A binder for this site has to recognize a surface on which charged and greasy side chains lie together. Lysines and glutamates project from helices and are costly to strip of water, while aromatic rings, methionines and a proline offer nonpolar surface among them. The target is a response regulatory domain-containing protein from Bacteroidota, and the binder is an antibody Fv. Every structure and binding effect described here is computed, and none is measured.

Target sequence: MSIVQIIRVALIDDHDLLRGELCKCLESFGFQTIFEAENGKVALAKMEKCDTMPDVCILDVNMPVMNGIETAKFIKEKYPMIKILGFSINDDESDVLRMLQSGIDGYILKGADPDELKAALHVLYNGGRYFSPGVKEMAEQYFRDVH

Starting antibody: VH: EVQLVQSGAEVKKPGASVKVSCKASGYTFTDKNMYWVRQAPGQGLEWIGEIQPYNGKANFNEKFKSRATLTVDTSTSTAYLELSSLRSEDTAVYYCARGLGLSYWGQGTLVTVSS VL: DIQMTQSPSSLSASVGDRVTITCKASQNIIFFLAWFQQKPGKAPKGLIYSADELASGVPSRFSGSGSGTDFTLTISSLQPEDFATYYCQQYLPSPLTFGQGTKVEIK

In silico complex, binder last:
Amino acid sequence: MSIVQIIRVALIDDHDLLRGELCKCLESFGFQTIFEAENGKVALAKMEKCDTMPDVCILDVNMPVMNGIETAKFIKEKYPMIKILGFSINDDESDVLRMLQSGIDGYILKGADPDELKAALHVLYNGGRYFSPGVKEMAEQYFRDVH
Amino acid sequence: EVQLVQSGAEVKKPGASVKVSCKASGYTFTDKNMYWVRQAPGQGLEWIGEIQPYNGKANFNEKFKSRATLTVDTSTSTAYLELSSLRSEDTAVYYCARGLGLSYWGQGTLVTVSS
Amino acid sequence: DIQMTQSPSSLSASVGDRVTITCKASQNIIFFLAWFQQKPGKAPKGLIYSADELASGVPSRFSGSGSGTDFTLTISSLQPEDFATYYCQQYLPSPLTFGQGTKVEIK
């Protein structure tokens, strides 16, 4: 019997309408959304309770209660199986660097082509790293220095 | 339902080692970290360390780092604490606990160290 | 290390009373605080995590509040089965640290 690998995602973003649109987009690409959350506190509570863990978390940087940088650090420490894709409006060097230091596996800009999001999720699922062109050089420099 | 079932009580002499087991059921063992906590008679709770069953990585309270070993066997969904060079002040109930905020606890294992 | 200080260390109350226990962290722990109940000879039982999230199966008379450094556990109407020692615990950074406990006794 043929087995199709369905990539499970969680979507963590404080913008309700954007989050809803992304969920529909992800479904149309064949991804399964395990949960949505409006901030890191809600996300961590849902991770603790969920029966099936997400393979990849799409994680906004700026959120109330618990921001994306704090959330990424905690996920990597407590749920090391989960890959993290940073997802943000901006390519501000400080935010990107802090997210990289938090242990994210990729970073994509919110204005990216939907096919870029699809490709990034597949890369992360398979153990790779993905960075939008606007942040790629910064990310490559970071990993060069850490190694 | 989540269950953590620990091995039975132990009596040890100073200088010996003890290995406490914690068998998990009711969830995917590799999805949540496992924590070890002890409680000496009449005392509060003390964190010993934690282990990530997913990758086998452990992190320890510095107080125990030189004497404690945390391991997992994912094929049996079992976590182990080994504590060596036992002293009388190591007499305590040893607990395993799972997950964020230590929401689920084993029943405890009394380890008595006496000459 | 983050020190967790509970107040009071013990209290006496009657069935039906509202009981409040406080926990203070030496550093900002955001909302990474849990509360446990422990009865003599028993393992601790989780009550609250993330400062205010009620654990599964815990009666609604228990509630938690606070963020940052100051946290509160409230039992709205004390029941006979609530006589126990209560601990707070932070889980933001290692080492995980516990408060010293608050013993709740019946008058």
């Amino acid at each position: 019997m043929s087995i199709v690998q369905i990539i499970r995602v969680a979507l963590i973003d404080d913008h309700d309408l954007l989050r809803g649109e992304l969920c529909k987009c992800l479904e149309s690409f064949g991804f399964q959304t395990i949960f949505e959350a409006e901030n890191g506190k809600v996300a961590l509570a849902k991770m603790e309770k969920c029966d099936t863990m997400p393979d990849v978390c799409i994680l906004d940087v700026n959120m109330p209660v618990m921001n994306g940088i704090e959330t990424a650090k905690f996920i990597k420490e407590k749920y090391p199986m989960i890959k993290i894709l940073g997802f943000s409006i901006n390519d501000d060097e400080s935010d990107v660097l802090r997210m990289l230091q938090s242990g994210i596996d990729g970073y994509i800009l919110k204005g990216a082509d939907p096919d870029e999001l699809k490709a990034a999720l597949h890369v992360l699922y398979n153990g790779g790293r993905y960075f939008s062109p606007g942040v790629k050089e910064m990310a490559e420099q970071y990993f060069r220095d850490v190694h | 339902e989540v269950q953590l079932v620990q091995s039975g009580a132990e009596v040890k002499k100073p200088g010996a080692s003890v290995k406490v087991s914690c068998k998990a059921s009711g969830y995917t063992f590799t999805d949540k970290n496992m924590y070890w906590v002890r409680q000496a008679p009449g005392q509060g709770l003390e964190w010993i360390g934690e282990i990530q069953p997913y990758n086998g990585k452990a992190n320890f309270n510095e107080k125990f780092k030189s004497r404690a070993t945390l391991t997992v066997d994912t094929s049996t969904s079992t976590a182990y604490l080994e504590l060596s060079s036992l002293r009388s002040e190591d007499t305590a109930v040893y607990y395993c606990a799972r997950g964020l905020g230590l929401s689920y606890w084993g029943q405890g294992t009394l380890v008595t160290v006496s000459s | 290390d983050i020190q967790m200080t509970q107040s009071p260390s013990s209290l006496s109350a009657s069935v039906g009373d509202r009981v409040t226990i406080t926990c203070k962290a030496s550093q900002n722990i955001i909302f990474f605080l849990a509360w446990f109940q422990q009865k003599p000879g028993k393992a601790p039982k989780g009550l609250i995590y993330s400062a205010d999230e009620l654990a599964s199966g815990v009666p609604s008379r228990f509630s938690g509040s606070g963020s940052g450094t100051d946290f509160t556990l409230t039992i709205s109407s004390l029941q006979p089965e609530d006589f126990a020692t209560y601990y707070c615990q932070q889980y933001l950074p290692s080492p995980l640290t516990f408060g010293q406990g608050t013993k709740v006794e019946i008058k």

Numbering runs sequentially along each chain, without a standard antibody scheme. Antibody residues are called heavy or light, and all others belong to the target. Each design is compared with the parent sequence, the best found up to that point.

At the start, heavy Tyr35 and heavy Glu50 engage the target's Lys78, heavy CDR3 meets Glu48, and heavy Tyr54 lies over Pro80 and Met81. Light-chain aromatics cover Leu44, Met66 and Phe74, and light Asp52 pairs with Lys41.

Changing heavy Tyr54 to Lys is predicted to weaken binding greatly. The tyrosine ring in CDR2 rests against Pro80 and Met81, whereas the lysine design yields no reliable model of the complex. A flexible, charged chain is probably a poor substitute for a flat ring on this nonpolar loop.

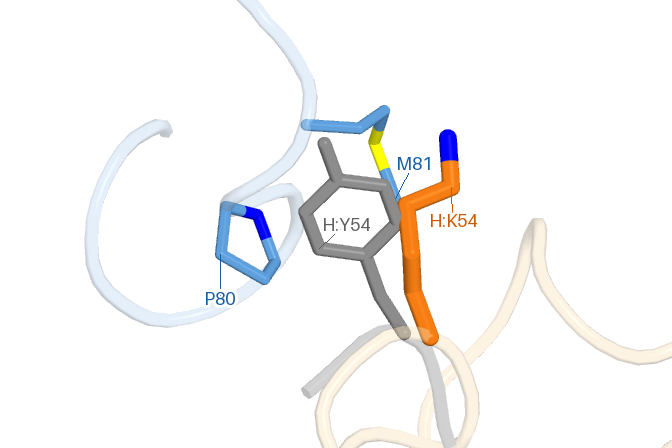
Heavy Tyr54 to Lys, laid onto the parent's pose beside Pro80 and Met81, with the old side chain gray, the new one orange and target residues blue. Each close-up shows one of several predicted models, with close polar atoms joined by dashes; a bond that most other predictions lack is treated as absent in the text.

Light Tyr91 to Leu is predicted to be tolerated, without gain. The tyrosine in CDR3 contacts Phe74, while the leucine only grazes Lys78, and light Phe32 loses Leu44. Neighboring light Leu92 now reaches Phe74, which may compensate. The starting sequence remains the parent.

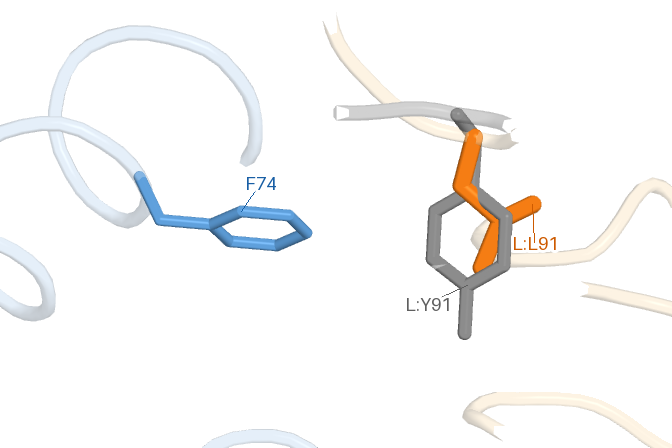
Light Tyr91 to Leu, with the target's Phe74.

A design combining heavy Thr30 to Asp, heavy Asn33 to Tyr and light Tyr49 to Ile performs about as well as the parent in silico. Heavy position 30 stays at the fringe of Met81. Heavy Tyr33 keeps contact with Lys78 but lacks the asparagine's hydrogen bond to the Glu77 backbone, and light Ile49, in the framework, touches Glu48 as well as Ala45. Heavy Lys32 gains backbone hydrogen bonds to Met47 and Cys50, while the salt bridges to Lys78 and Glu48 disappear. Gains and losses seem to cancel, and the changes are not kept.

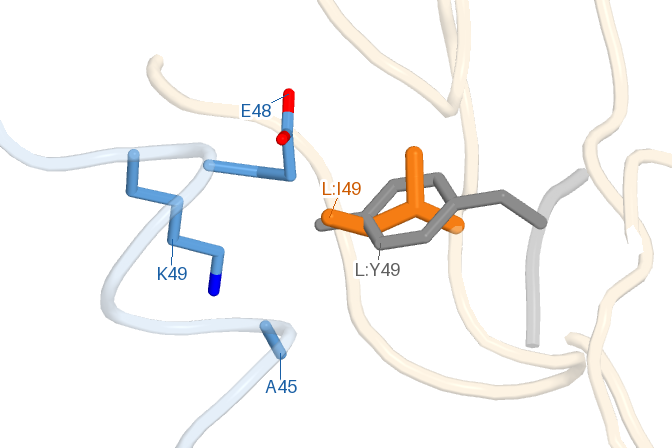
Light Tyr49 to Ile, with Ala45, Glu48 and Lys49.

Together, heavy Thr30 to Phe, heavy Tyr54 to Trp and light Asp52 to Gly give a far poorer predicted binder. No dependable pose emerges. Larger rings near Pro80 and Met81 might crowd that loop, and glycine cannot form the aspartate's salt bridge to Lys41, but the effects cannot be separated.

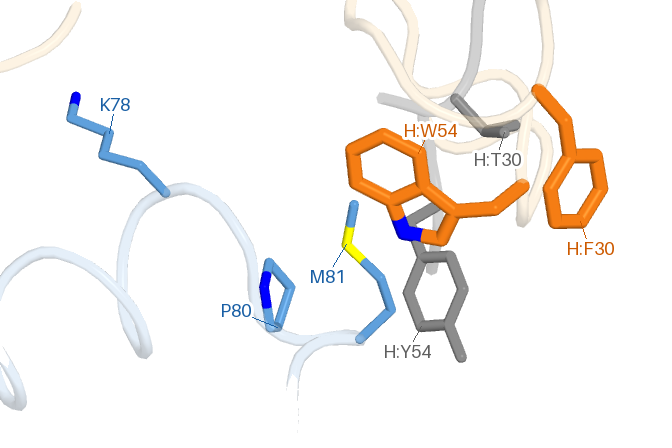
Heavy Tyr54 to Trp and heavy Thr30 to Phe, with Lys78, Pro80 and Met81.

With heavy Tyr35 changed to Trp, the design underperforms in silico. The tyrosine in CDR1 hydrogen-bonds to Lys78, while the tryptophan finds no lasting partner on the target. Despite some new contacts elsewhere, heavy Arg98 loses its salt bridge to Glu48, heavy Leu100 leaves Phe74, and light Phe32 leaves Leu44. These scattered losses suggest that the bulky indole disturbs how the antibody seats itself.

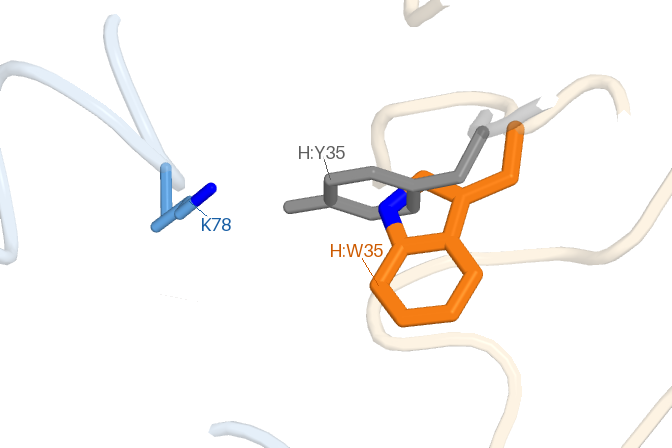
Heavy Tyr35 to Trp, with Lys78.

Heavy Tyr54 to Phe, heavy Leu100 to Pro and heavy Ser103 to Thr are jointly predicted to strengthen binding. Phenylalanine preserves the contact with Pro80 and Met81, so the hydroxyl appears dispensable. In CDR3, heavy Pro100 retains the leucine's contacts with Glu48 and Phe74 and adds Lys78 and Tyr79. Proline has no backbone NH to donate, and the backbone hydrogen bond to Glu48 now comes from heavy Gly101. Heavy Thr103 also reaches Glu48, although the heavy Arg98 salt bridge is lost. A compact ring that fits among these side chains and stiffens the loop is a plausible explanation, but no change is tested alone. All three enter the parent sequence.

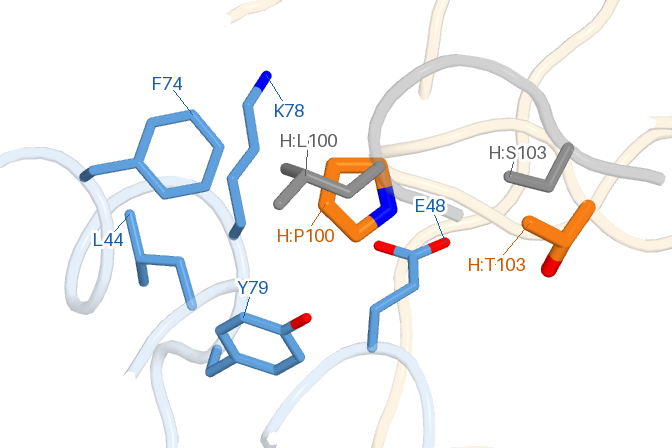
Heavy Leu100 to Pro and heavy Ser103 to Thr, with Leu44, Glu48, Phe74, Lys78 and Tyr79.

Heavy Gly99 to Ala leaves predicted binding essentially unchanged. The glycine only brushes Glu48, and the alanine makes no persistent contact. The added methyl seems to have nothing to meet, and glycine stays.

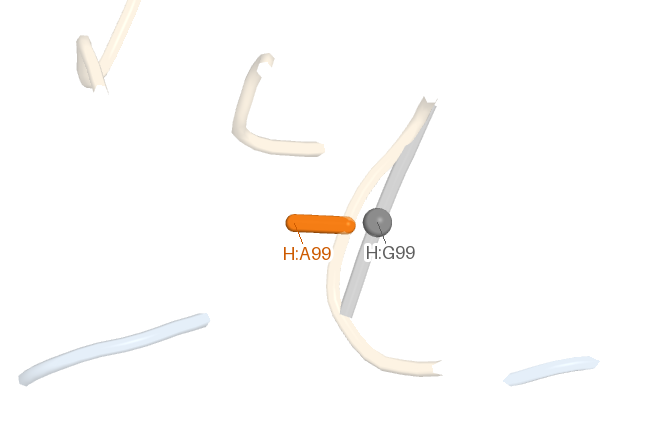
Heavy Gly99 to Ala, with no target residue near enough to be drawn.

Replacing heavy Tyr35 with Leu is predicted to be neutral and is not adopted. Like tryptophan, leucine gives up the hydrogen bond to Lys78 and does not engage the target. That bond thus appears expendable in this parent, which supports bulk as the trouble with tryptophan.

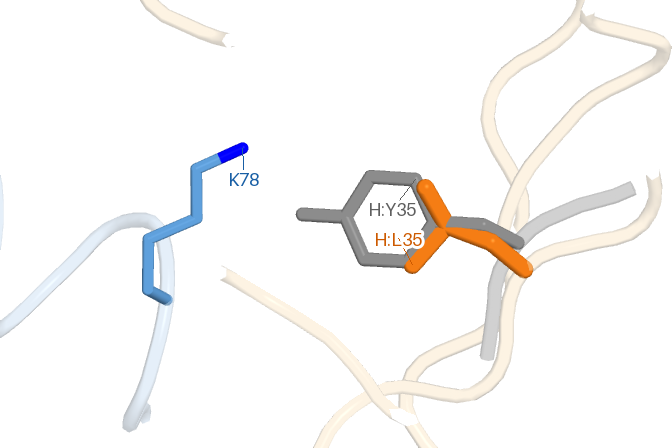
Heavy Tyr35 to Leu, with Lys78.

Heavy Asp31 to Ile makes neither a better nor a poorer predicted binder. Isoleucine keeps the contact with Met53 and adds Asp51, while heavy Asn33 loses touch with Lys78. Extra hydrocarbon at this edge of the site brings no evident benefit, and the parent stands.

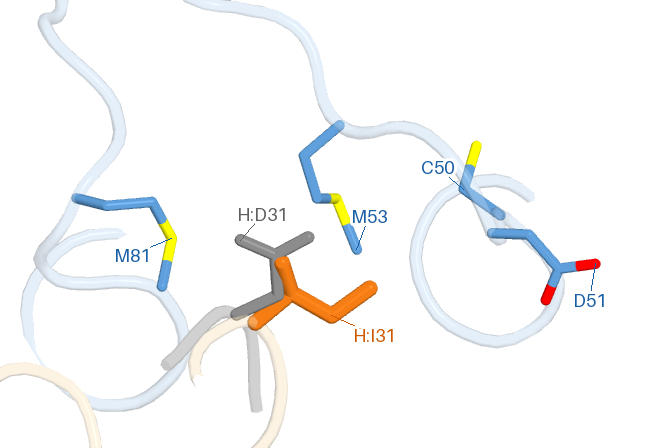
Heavy Asp31 to Ile, with Cys50, Asp51, Met53 and Met81.

The combination of heavy Asp31 to Tyr, light Phe31 to Leu and light Tyr91 to Trp is predicted to be severely damaging. In the parent, these positions touch Met53, the patch around Lys41 and Met66, and Phe74, respectively. The new complex cannot be modelled with confidence, so contacts do not reveal the cause. Earlier replacements at heavy 31 and light 91 are tolerated, but neither introduces such a large ring.

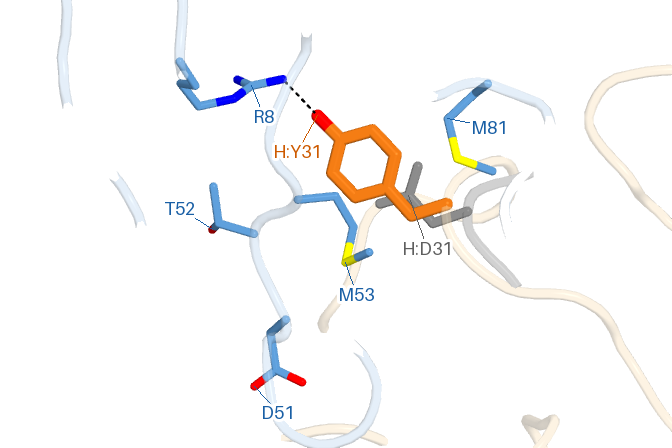
Heavy Asp31 to Tyr, with Arg8, Asp51, Thr52, Met53 and Met81.

Light Leu92 to Tyr outperforms the parent in silico. The leucine has no consistent contact in this parent, whereas the tyrosine lies against Phe74, Glu77 and Lys78. Its ring can cover both an aromatic neighbor and the hydrocarbon stems of charged side chains, with a hydroxyl that remains compatible with water. This apparently outweighs the loss of heavy Thr103's contact with Glu48 and a closer approach of heavy Glu50 to the similarly charged Glu77. The change is carried forward.

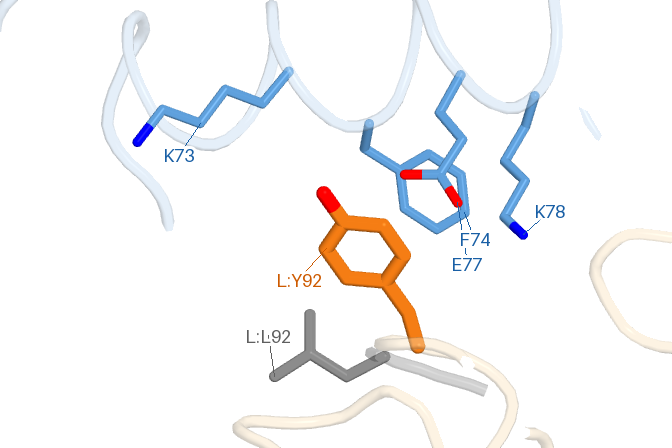
Light Leu92 to Tyr, with Lys73, Phe74, Glu77 and Lys78.

Pairing heavy Asn33 to Glu with heavy Tyr35 to Asp has little net effect on predicted binding. Heavy Glu33 forms a salt bridge with Lys78, but the former hydrogen bonds from position 33 to the Glu77 backbone and from position 35 to Lys78 are gone. New hydrogen bonds appear elsewhere, while heavy Pro100 and Gly101 disengage from Glu48. Since heavy Glu50 already pairs with Lys78, further acid may add little. Neither change is retained.

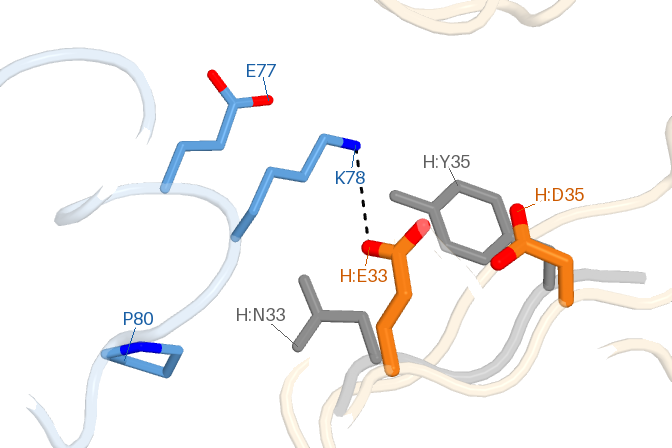
Heavy Asn33 to Glu and heavy Tyr35 to Asp, with Glu77, Lys78 and Pro80.

For heavy Gly101 to Ala, predicted binding holds level. Alanine preserves the backbone hydrogen bond to Glu48 and also touches that residue, and heavy Thr103 hydrogen-bonds to it too. The contacts do not explain why these additions bring no gain. The parent keeps its glycine.

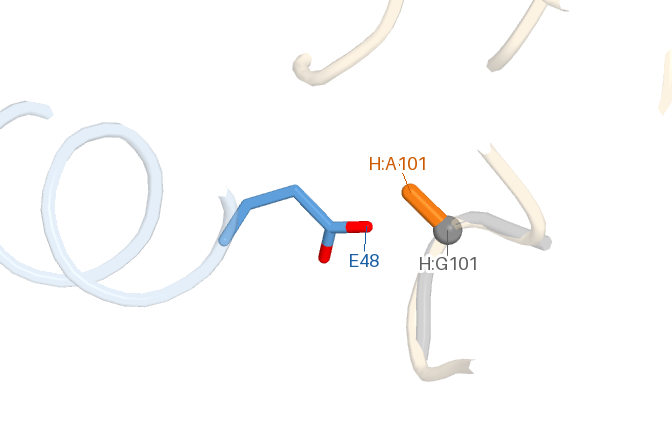
Heavy Gly101 to Ala, with Glu48.

Changing heavy Gln52 to His along with light Leu96 to Asn is predicted to be advantageous. The glutamine hydrogen-bonds to the Glu77 backbone and touches Pro80; the histidine bonds to the Lys78 backbone instead and rests against both Lys78 and Pro80. Light Asn96 just reaches Lys78, where the leucine had no stable contact. Light Tyr91 gains a backbone hydrogen bond to Lys78, heavy Asn55 meets Pro80, and light Glu53 pairs with Lys41, while heavy Asn33 and Arg98 lose hydrogen bonds to the target backbone. A closer fit around Lys78 may underlie the gain, though neither change can be credited alone. Both join the parent sequence.

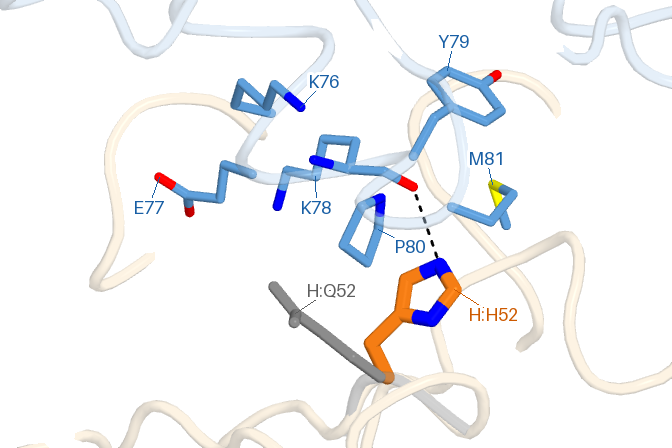
Heavy Gln52 to His, with Lys76, Glu77, Lys78, Tyr79, Pro80 and Met81.

Heavy His52 to Arg with light Ser94 to His underperforms the parent by a wide margin in silico. Arginine keeps Pro80 but leaves Lys78, bonding to the Glu77 backbone much as glutamine does. Light His94 retains the serine's hydrogen bond to Glu77 and adds one to Lys78. Heavy Asn55 loses Pro80, and light Tyr91 loses its bond to Lys78. A positive charge brought near that lysine could be unfavorable, but the contacts do not fully explain so large a fall.

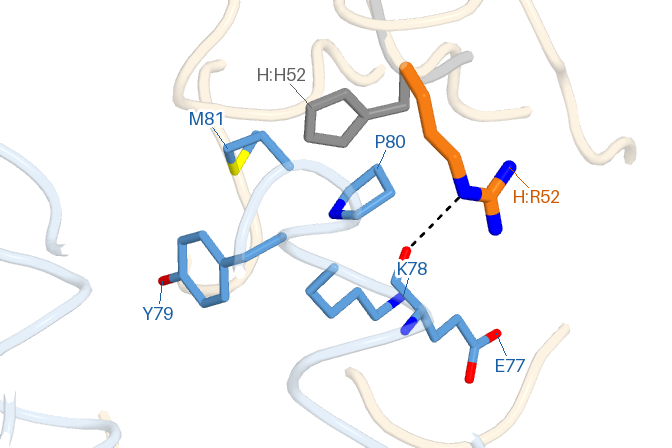
Heavy His52 to Arg, with Glu77, Lys78, Tyr79, Pro80 and Met81.

The best design overall carries heavy His52, Phe54, Pro100 and Thr103 with light Tyr92 and Asn96. It is a far better predicted binder than the starting antibody, and its interface is modelled with confidence.

Final antibody: VH: EVQLVQSGAEVKKPGASVKVSCKASGYTFTDKNMYWVRQAPGQGLEWIGEIHPFNGKANFNEKFKSRATLTVDTSTSTAYLELSSLRSEDTAVYYCARGPGLTYWGQGTLVTVSS VL: DIQMTQSPSSLSASVGDRVTITCKASQNIIFFLAWFQQKPGKAPKGLIYSADELASGVPSRFSGSGSGTDFTLTISSLQPEDFATYYCQQYYPSPNTFGQGTKVEIK

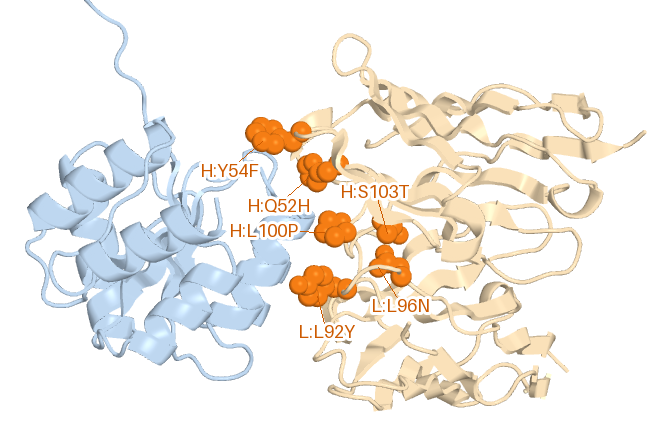
The whole final complex, with the target pale blue, the antibody pale orange and side chains that differ from the start as orange spheres.

The predictions favor rings fitted to the target's nonpolar surfaces: phenylalanine at heavy 54 over Pro80 and Met81, proline at heavy 100 among Glu48, Phe74, Lys78 and Tyr79, and light-chain aromatics across Leu44, Met66 and Phe74. Tyrosine at light 92 has the clearest individual support. Around this core, they favor histidine at heavy 52 beside Lys78, heavy CDR3 backbone hydrogen bonds to Glu48, and acids at heavy 50 and light 52 and 53 to meet Lys78 and Lys41.

They disfavor lysine at heavy 54 and tryptophan at heavy 35. Arginine at heavy 52 with histidine at light 94, and tryptophan at heavy 54 or light 91, also warrant caution, though these fare badly only in combinations and are never tested alone. Extra acid near Lys78 and added hydrocarbon at heavy 31, 99 or 101 bring no predicted gain.